Interviewer: An arginine on one of the target's helices meets a serine, a leucine and a threonine of the starting binder. It belongs to a MarR family winged helix-turn-helix transcriptional regulator from Fournierella.

The target sequence is: MDQKQIDVLRHVNRISLLHRLRVQNMLSDTGVWGSQIPILLHVERNPGCNQTDIAEHLGVSSPSIATSIKRLQKAGMLEKRADETDMRRNHIELTERGHSTVARGRACYDQVVGRMLQGFSDSELDTLASLLLRLEENLAGDEYRGKTALSLAEAADRSAKSAGEERKHP

The binder, an 83-residue minibinder, starts as: MTEAEKILKELADIFDEAEKLEKAKKNGDMDYDEVWDKLSNLLTQAHIANDRALSDKSMPFDDVTLVYIAFNQAAGMIMKAFR

The predicted pose of the binder on its target:
């Protein structure tokens, strides 16, 4: 690499770092935990789901999620409701406070993006997006062109597994 | 140890910790909220370690490249563990 290439990489890395720090600070100030948001979003989209459904969606075991769900119930963000066909079964739903918490979480992310783009004109945003798209196209090549976020996540998982195996077998 | 060697050790330790957290998440050995918080902190620490190399004008370019590779490996493992 040369110094101009290093400077580009430094800006990319610092944007990611600063974005993370701003989101963390803003979530901390509002009392919203980052770990709560995926749970609450799933319940918002799937009223009446149970703990097993949430665990499956998040890719975790039921014991690992049980404490988090209990904390959210104690905080008044989730509630259990009796199944209409079997009153002994419970479904999980957002409370009014749970819905408000999701809204605050979304607002935090929107505010950070607004701060990052403050003072840019529409023309400047078009230019920036065009330059960033050129970087994306160069990295994507034929292999990743037009791939979904899910397909890219699957490729990343394969790469992380291979790297871990190589480190264990040097 | 050179500065690059210190950063590479930190990123290797971050990778190893992310791998342990991923296993603890799948096995139910650790609370979901605790795993999430630890992974989030590891990702922040990985970006800080990478910034130290990218911002060090005295670091040889080959060492900056090695740190960048190690950063991407650690970040990749962290992102896998989040899913």
């Amino acid at each position: 690499m040369d110094q101009k290439q290093i400077d580009v990489l430094r800006h990319v890395n610092r944007i990611s770092l600063l974005h993370r720090l701003r989101v963390q600070n803003m979530l901390s100030d509002t009392g919203v935990w980052g770990s709560q948001i995926p749970i609450l979003l799933h319940v918002e989209r799937n009223p009446g789901c149970n703990q097993t459904d949430i665990a499956e969606h998040l890719g975790v075991s039921s014991p690992s999620i049980a404490t988090s769900i209990k904390r959210l119930q104690k905080a008044g963000m989730l509630e259990k409701r009796a199944d209409e066909t079997d009153m002994r079964r419970n479904h999980i739903e957002l409370t009014e406070r749970g819905h408000s918490t999701v809204a605050r979480g979304r607002a935090c992310y929107d505010q950070v993006v607004g701060r990052m783009l403050q003072g840019f004109s529409d023309s400047e945003l078009d230019t920036l997006a065009s330059l960033l798209l050129r970087l994306e196209e160069n990295l994507a090549g034929d292999e990743y062109r037009g791939k979904t976020a899910l397909s890219l996540a699957e490729a990343a998982d394969r790469s992380a597994k291979s790297a871990g195996e190589e480190r264990k077998h040097p | 140890m050179t500065e690059a060697e210190k950063i590479l050790k930190e990123l290797a330790d971050i990778f190893d910790e992310a791998e342990k957290l991923e296993k603890a998440k799948k096995n139910g050995d650790m609370d979901y909220d605790e795993v999430w918080d630890k992974l989030s902190n590891l990702l922040t620490q990985a970006h800080i370690a990478n910034d130290r190399a990218l911002s060090d004008k005295s670091m040889p370019f080959d060492d900056v490249t090695l740190v960048y590779i190690a950063f991407n490996q650690a970040a990749g493992m962290i992102m896998k563990a989040f899913r």

How do they fit together?

Designer: The binder's second helix runs past that arginine, the target's Arg20, with its first and third helices adding contacts. Every structure and binding outcome here is a computer prediction, not a measurement. Each mutant is compared with the template, the best design so far.

Interviewer: Assuming the K80W+R83Y mutant were built, would it beat the template at binding the target?

Designer: Probably not; it is predicted to fall short. At the binder's C-terminal end, Lys80 lies against the target's Asp157 and Ala160, while Arg83 touches Ala153 and forms a salt bridge with Asp157. With the two aromatics, the complex has no reliable placement. Removing positive charge beside an aspartate may be the cost, though neither mutation is tried alone.

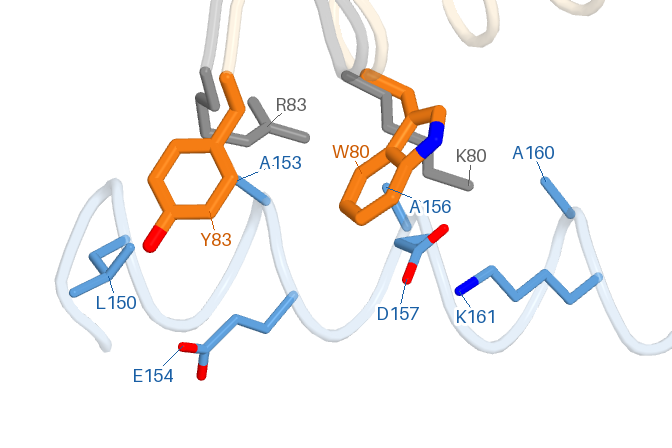
K80W+R83Y near the target's Ala153, Asp157 and Ala160, with old side chains gray, new ones orange and target residues blue. Dashes in these pictures mark polar contacts in a single prediction; the description keeps to bonds found in a majority of the models.

Interviewer: Suppose I say F61S would impair recognition of the target. True?

Designer: Not true; recognition is predicted to improve. Phe61, on the binder's third helix, rests against the target's Asp2 and Ile6. Serine gives up those contacts and hydrogen-bonds to the backbone of the target's Met1. A smaller residue may fit more easily beside that chain end. F61S enters the template.

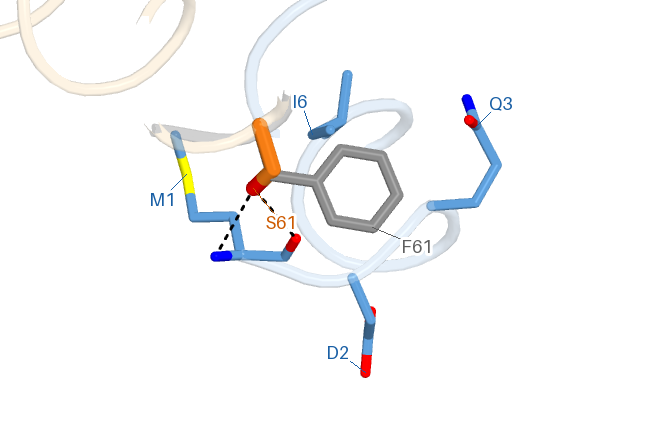
F61S beside the target's Met1, Asp2 and Ile6.

Interviewer: Does A12P+L54I leave binding intact?

Designer: No, the model has it impairing binding. In the binder's first helix, Ala12 makes a backbone hydrogen bond to the target's Arg167, which proline only grazes. In the second helix, Leu54 touches the target's Leu9, Arg10 and Asn13, and isoleucine misses Asn13. The binder's Tyr32 also loses a hydrogen bond to the backbone of the target's Ser35. Proline tends to disrupt helices and isoleucine suits them less than leucine, so either could be responsible.

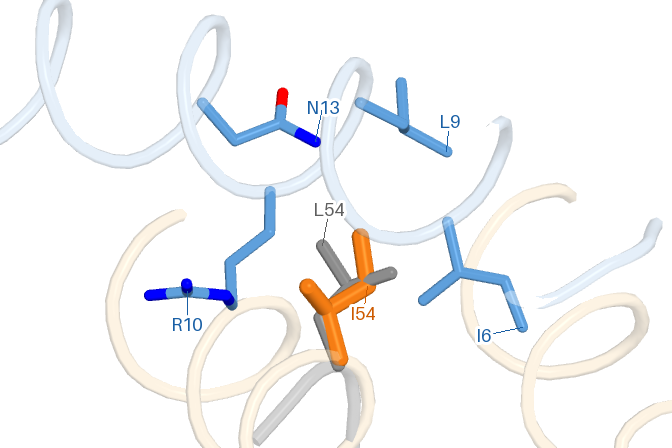
L54I with the target's Leu9, Arg10 and Asn13.

Interviewer: Would K25F+D37E+N50L bind better than the template?

Designer: Most likely yes, by prediction. At position 25, in the binder's first helix, lysine touches the target's Val60, and phenylalanine reaches Ser64 too. In the second helix, Asp37 has no lasting contact, whereas glutamate brushes the target's Trp33, Gly34 and Ser35. Leu50 still lies against the target's Asn13, without asparagine's hydrogen bond. The binder's Phe15, Tyr32 and Leu54 give up contacts with the target's Ala163, Ser35 and Asn13, respectively. Added nonpolar contact may outweigh the losses, but the credit is shared, and all three mutations are kept.

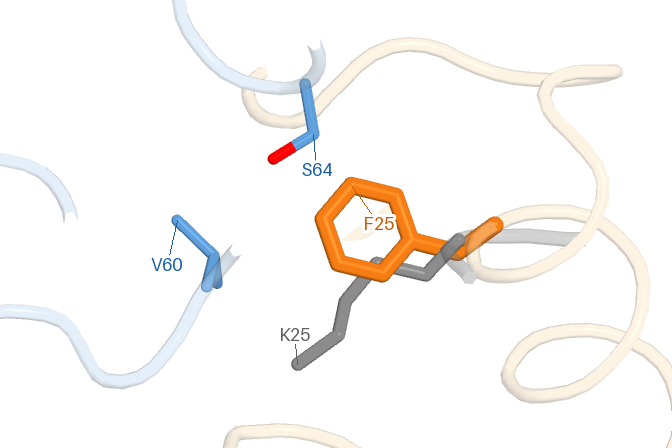
K25F near the target's Val60 and Ser64, with the old binder laid onto the new pose.

Interviewer: I claim D31T would weaken recognition. Is that so?

Designer: It is; recognition is predicted to be far worse. Asp31, in the loop before the binder's second helix, sits against the target's Thr67 and forms a salt bridge with Arg71. With neutral threonine, the model cannot place the binder with confidence. Since this is a single mutation, I infer that the charge pair helps anchor the interface.

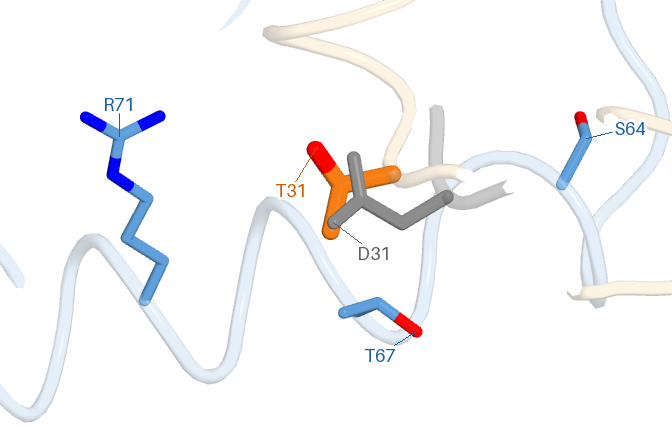
D31T facing the target's Ser64, Thr67 and Arg71.

Interviewer: Does binding hold up with D33I?

Designer: No, it is expected to weaken. Asp33, early in the binder's second helix, hydrogen-bonds to the target's Ser35 and Ser68 and pairs with Arg71. Isoleucine trades those side-chain bonds for contact with Ser35, Ile39, Ser68, Arg71 and Leu72, plus a backbone hydrogen bond to Ser68. The binder's Glu37 also gains a hydrogen bond to the target's Ser35, and its Gln73 meets the target's Ala163. These contacts don't explain the decline; perhaps isoleucine's branch next to the backbone fits awkwardly.

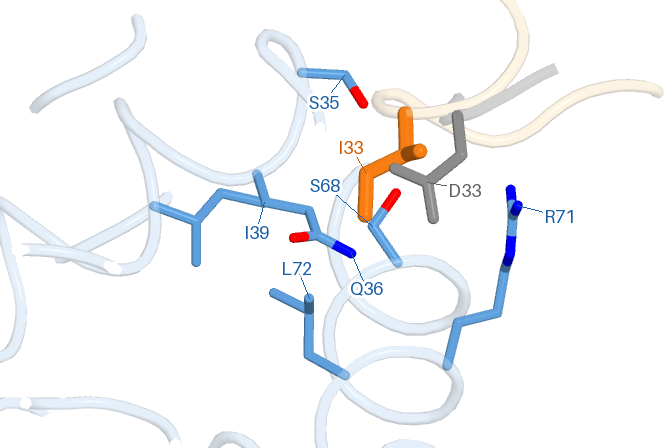
D33I among the target's Ser35, Ile39, Ser68, Arg71 and Leu72.

Interviewer: If F15R+L50K were made, would it outdo the template?

Designer: Probably not; the prediction puts it behind. Phe15, on the binder's first helix, leans on the target's Arg167, while arginine there finds no steady partner. Lys50 touches the target's Asn13, as leucine does. Both mutations replace a hydrophobic side chain with a positive one, facing an arginine-rich target, so repulsion or lost packing could be at work.

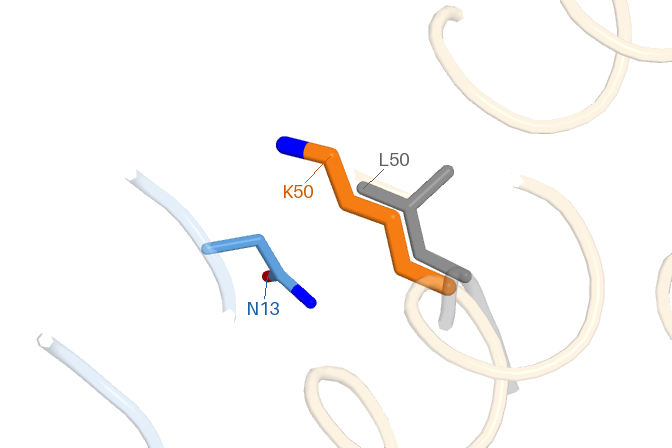
L50K next to the target's Asn13.

Interviewer: True or false: D33L would impair recognition?

Designer: False; modelled recognition improves. Leucine also gives up aspartate's salt bridge and side-chain hydrogen bonds. It nestles against the target's Ser35, Ser68, Arg71 and Leu72, with a backbone hydrogen bond to Ser68. The binder's Asp31 now hydrogen-bonds to Ser68 and lies against Arg71, and its Tyr32 shifts a backbone bond from the target's Ser64 to Ser68, leaving Val60. Since isoleucine does worse, hydrophobicity alone cannot be the reason. Leucine's shape may let its neighbours settle better. D33L is carried forward.

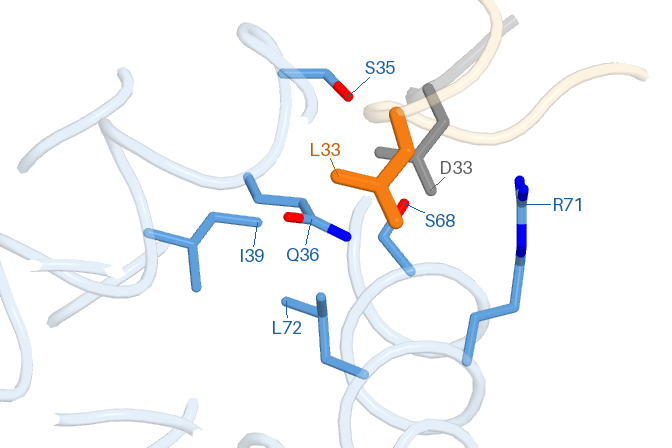
D33L among the target's Ser35, Ser68, Arg71 and Leu72.

Interviewer: Does S55L preserve binding?

Designer: No, computed binding drops. Ser55, late in the binder's second helix, only skims the target's Arg10 and Arg14. Leucine skims just Arg10, although the binder's Tyr32 regains the target's Val60. Such faint contacts explain little, but a greasy side chain may be poorly suited to this charged spot.

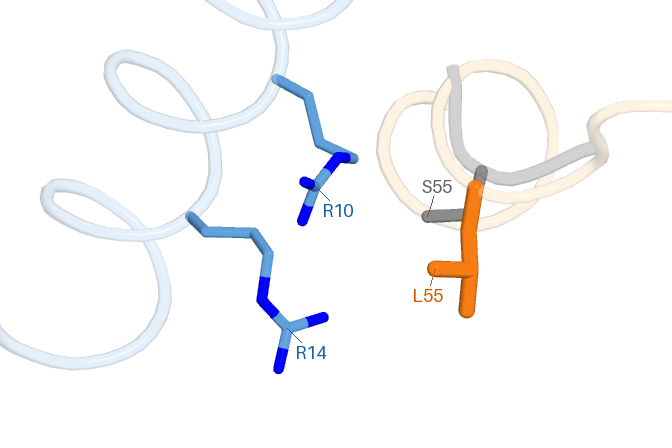
S55L near the target's Arg10 and Arg14.

Interviewer: Assuming S61P were built, would it bind better than the template?

Designer: Probably not; they are predicted to be about even. Proline loses serine's hydrogen bond to the backbone of the target's Met1 and hardly meets that residue. So the bond looks dispensable, and serine's advantage over phenylalanine may come from shedding bulk. The template keeps serine.

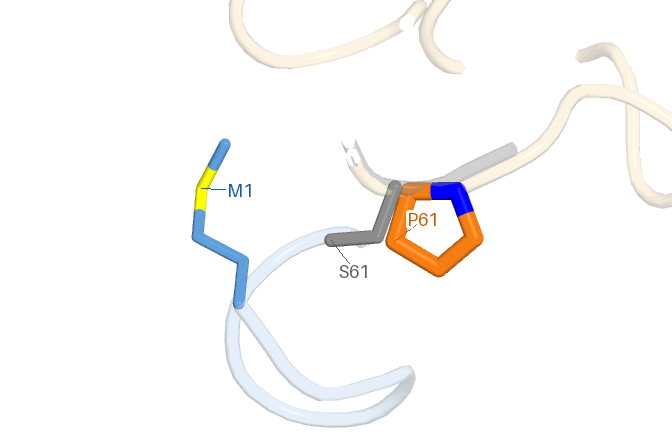
S61P beside the target's Met1.

Interviewer: Say Y68A would harm recognition. Is that true?

Designer: True, recognition is expected to suffer. Tyr68, on the binder's third helix, covers the target's Leu9, and alanine makes no lasting contact. That hydrophobic residue seems to need a partner large enough to reach it.

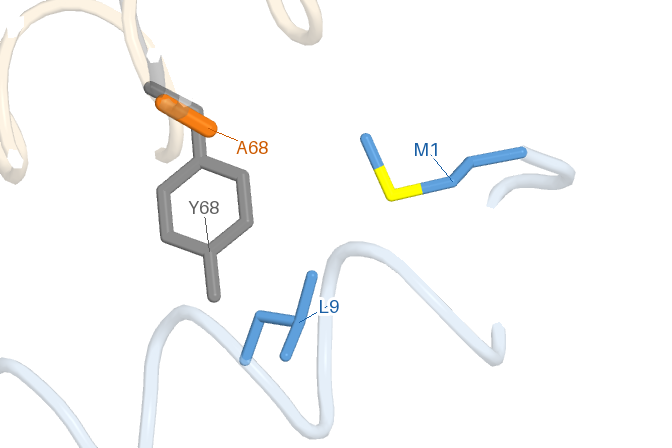
Y68A with the target's Met1 and Leu9.

Interviewer: Does S40D+T65S leave binding intact?

Designer: Yes, and it is predicted to improve it. Ser40, midway along the binder's second helix, hydrogen-bonds to the target's Arg20 through both backbone and side chain. Aspartate keeps the backbone bond, forms a salt bridge with Arg20 and hydrogen-bonds to the target's Gln24. At position 65, on the third helix, threonine and serine alike just graze the target's Met1. The new charge pair is the likelier cause, though it is not isolated. Both mutations join the template.

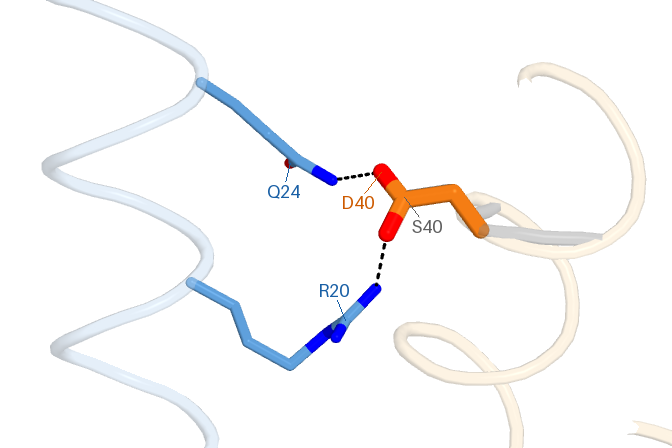
S40D facing the target's Arg20 and Gln24.

Interviewer: Would an I48V+L50S mutant surpass the template?

Designer: Probably not; it comes out weaker in the model. Both mutations shrink side chains on the binder's second helix. Valine still touches the target's Leu17, as isoleucine does, but serine hardly reaches Asn13, which leucine lies against. Thinner packing is a plausible cause, and either mutation could contribute.

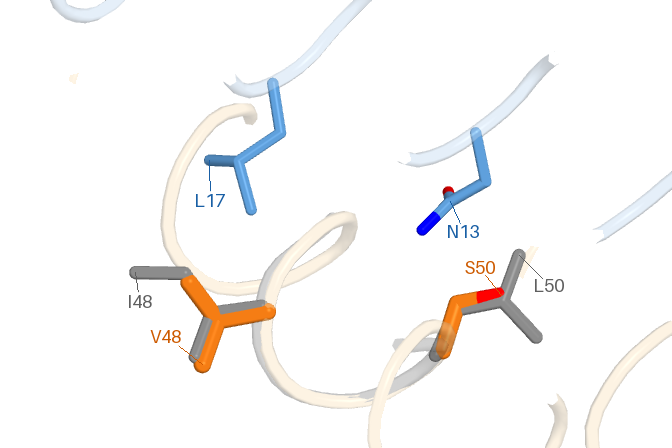
I48V+L50S opposite the target's Asn13 and Leu17.

Interviewer: My statement is that E34M would impair recognition. True?

Designer: Not true; predicted recognition stays about steady. At this position on the binder's second helix, both glutamate and methionine have only glancing contact with the target's Arg71. An acid that doesn't engage the arginine apparently contributes little. The template keeps Glu34.

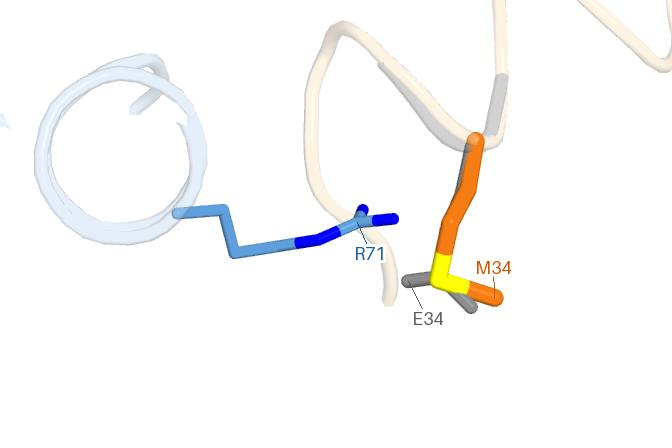
E34M near the target's Arg71.

Interviewer: Is binding maintained with F25Y+Y32W+L33F?

Designer: No, it is predicted to be far weaker. The binder's Phe25 rests on the target's Val60 and Ser64, whereas tyrosine merely brushes Ser64 and Thr67. Tyr32 lies against the target's Ile39, Leu58 and Ile65, and tryptophan loses all three, along with the backbone bond to Ser68. Phe33 leaves leucine's place by Ser68, Arg71 and Leu72, touching the target's Trp33 and Ser35. The binder's Asp31 and Val64 also lose the target's Thr67 and Ile6, respectively. Enlarging three side chains probably overcrowds this region, but I can't single one out.

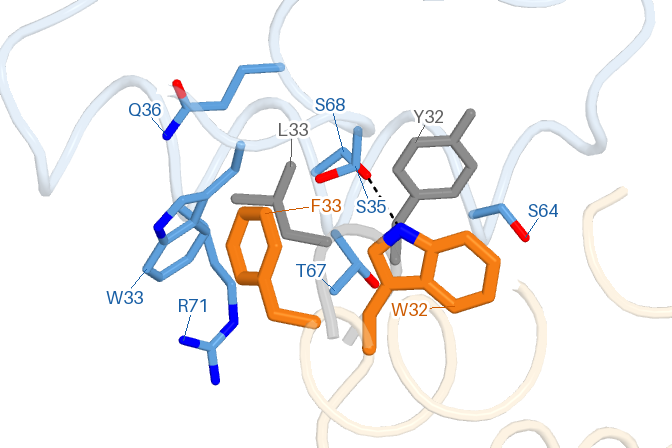
Y32W+L33F near the target's Trp33, Ser35, Ser64, Ser68 and Arg71.

Interviewer: Which design comes out best overall?

Designer: The template carrying K25F+D33L+D37E+S40D+N50L+F61S+T65S. It is predicted to bind far better than the start, and its interface is modelled with confidence.

Its sequence is: MTEAEKILKELADIFDEAEKLEKAFKNGDMDYLEVWEKLDNLLTQAHIALDRALSDKSMPSDDVSLVYIAFNQAAGMIMKAFR

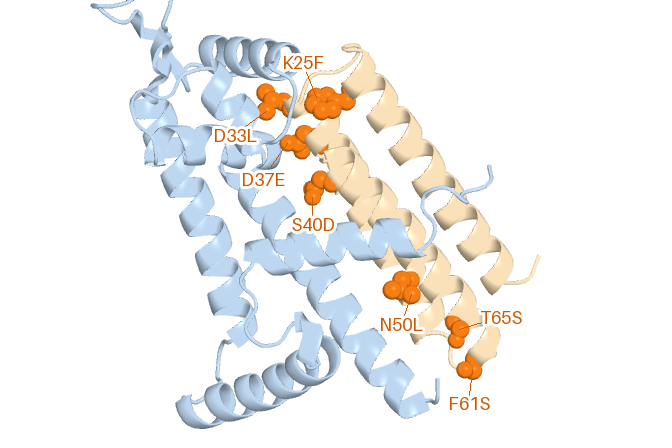
The whole final complex, with the target pale blue, the binder pale orange and side chains that differ from the start as orange spheres.

Interviewer: So what does this target want from a binder?

Designer: The predictions favor acids placed to engage its arginines: the binder's Asp31 at Arg71, Asp40 at Arg20 and Asp51 at Arg14. Of these, Asp31 has the most direct evidence, and Asp51 is never varied.

They also favor well-fitted hydrophobic side chains. The binder's Leu33 sits by the target's Leu72, Tyr32 against Ile39, Leu58 and Ile65, and Tyr68 over Leu9. The binder's Phe25, Ile48, Leu50 and Leu54 add packing, though their support comes from combined mutations. Binder position 61 does better with a compact residue, and position 34 accepts methionine as readily as glutamate.

In the binder, the predictions argue against threonine at 31, isoleucine at 33, leucine at 55 and alanine at 68. They also discourage enlarging 25, 32 and 33 together, shrinking 48 and 50 together, pairing proline at 12 with isoleucine at 54, placing positive charges at both 15 and 50, and swapping the basic pair at 80 and 83 for aromatics.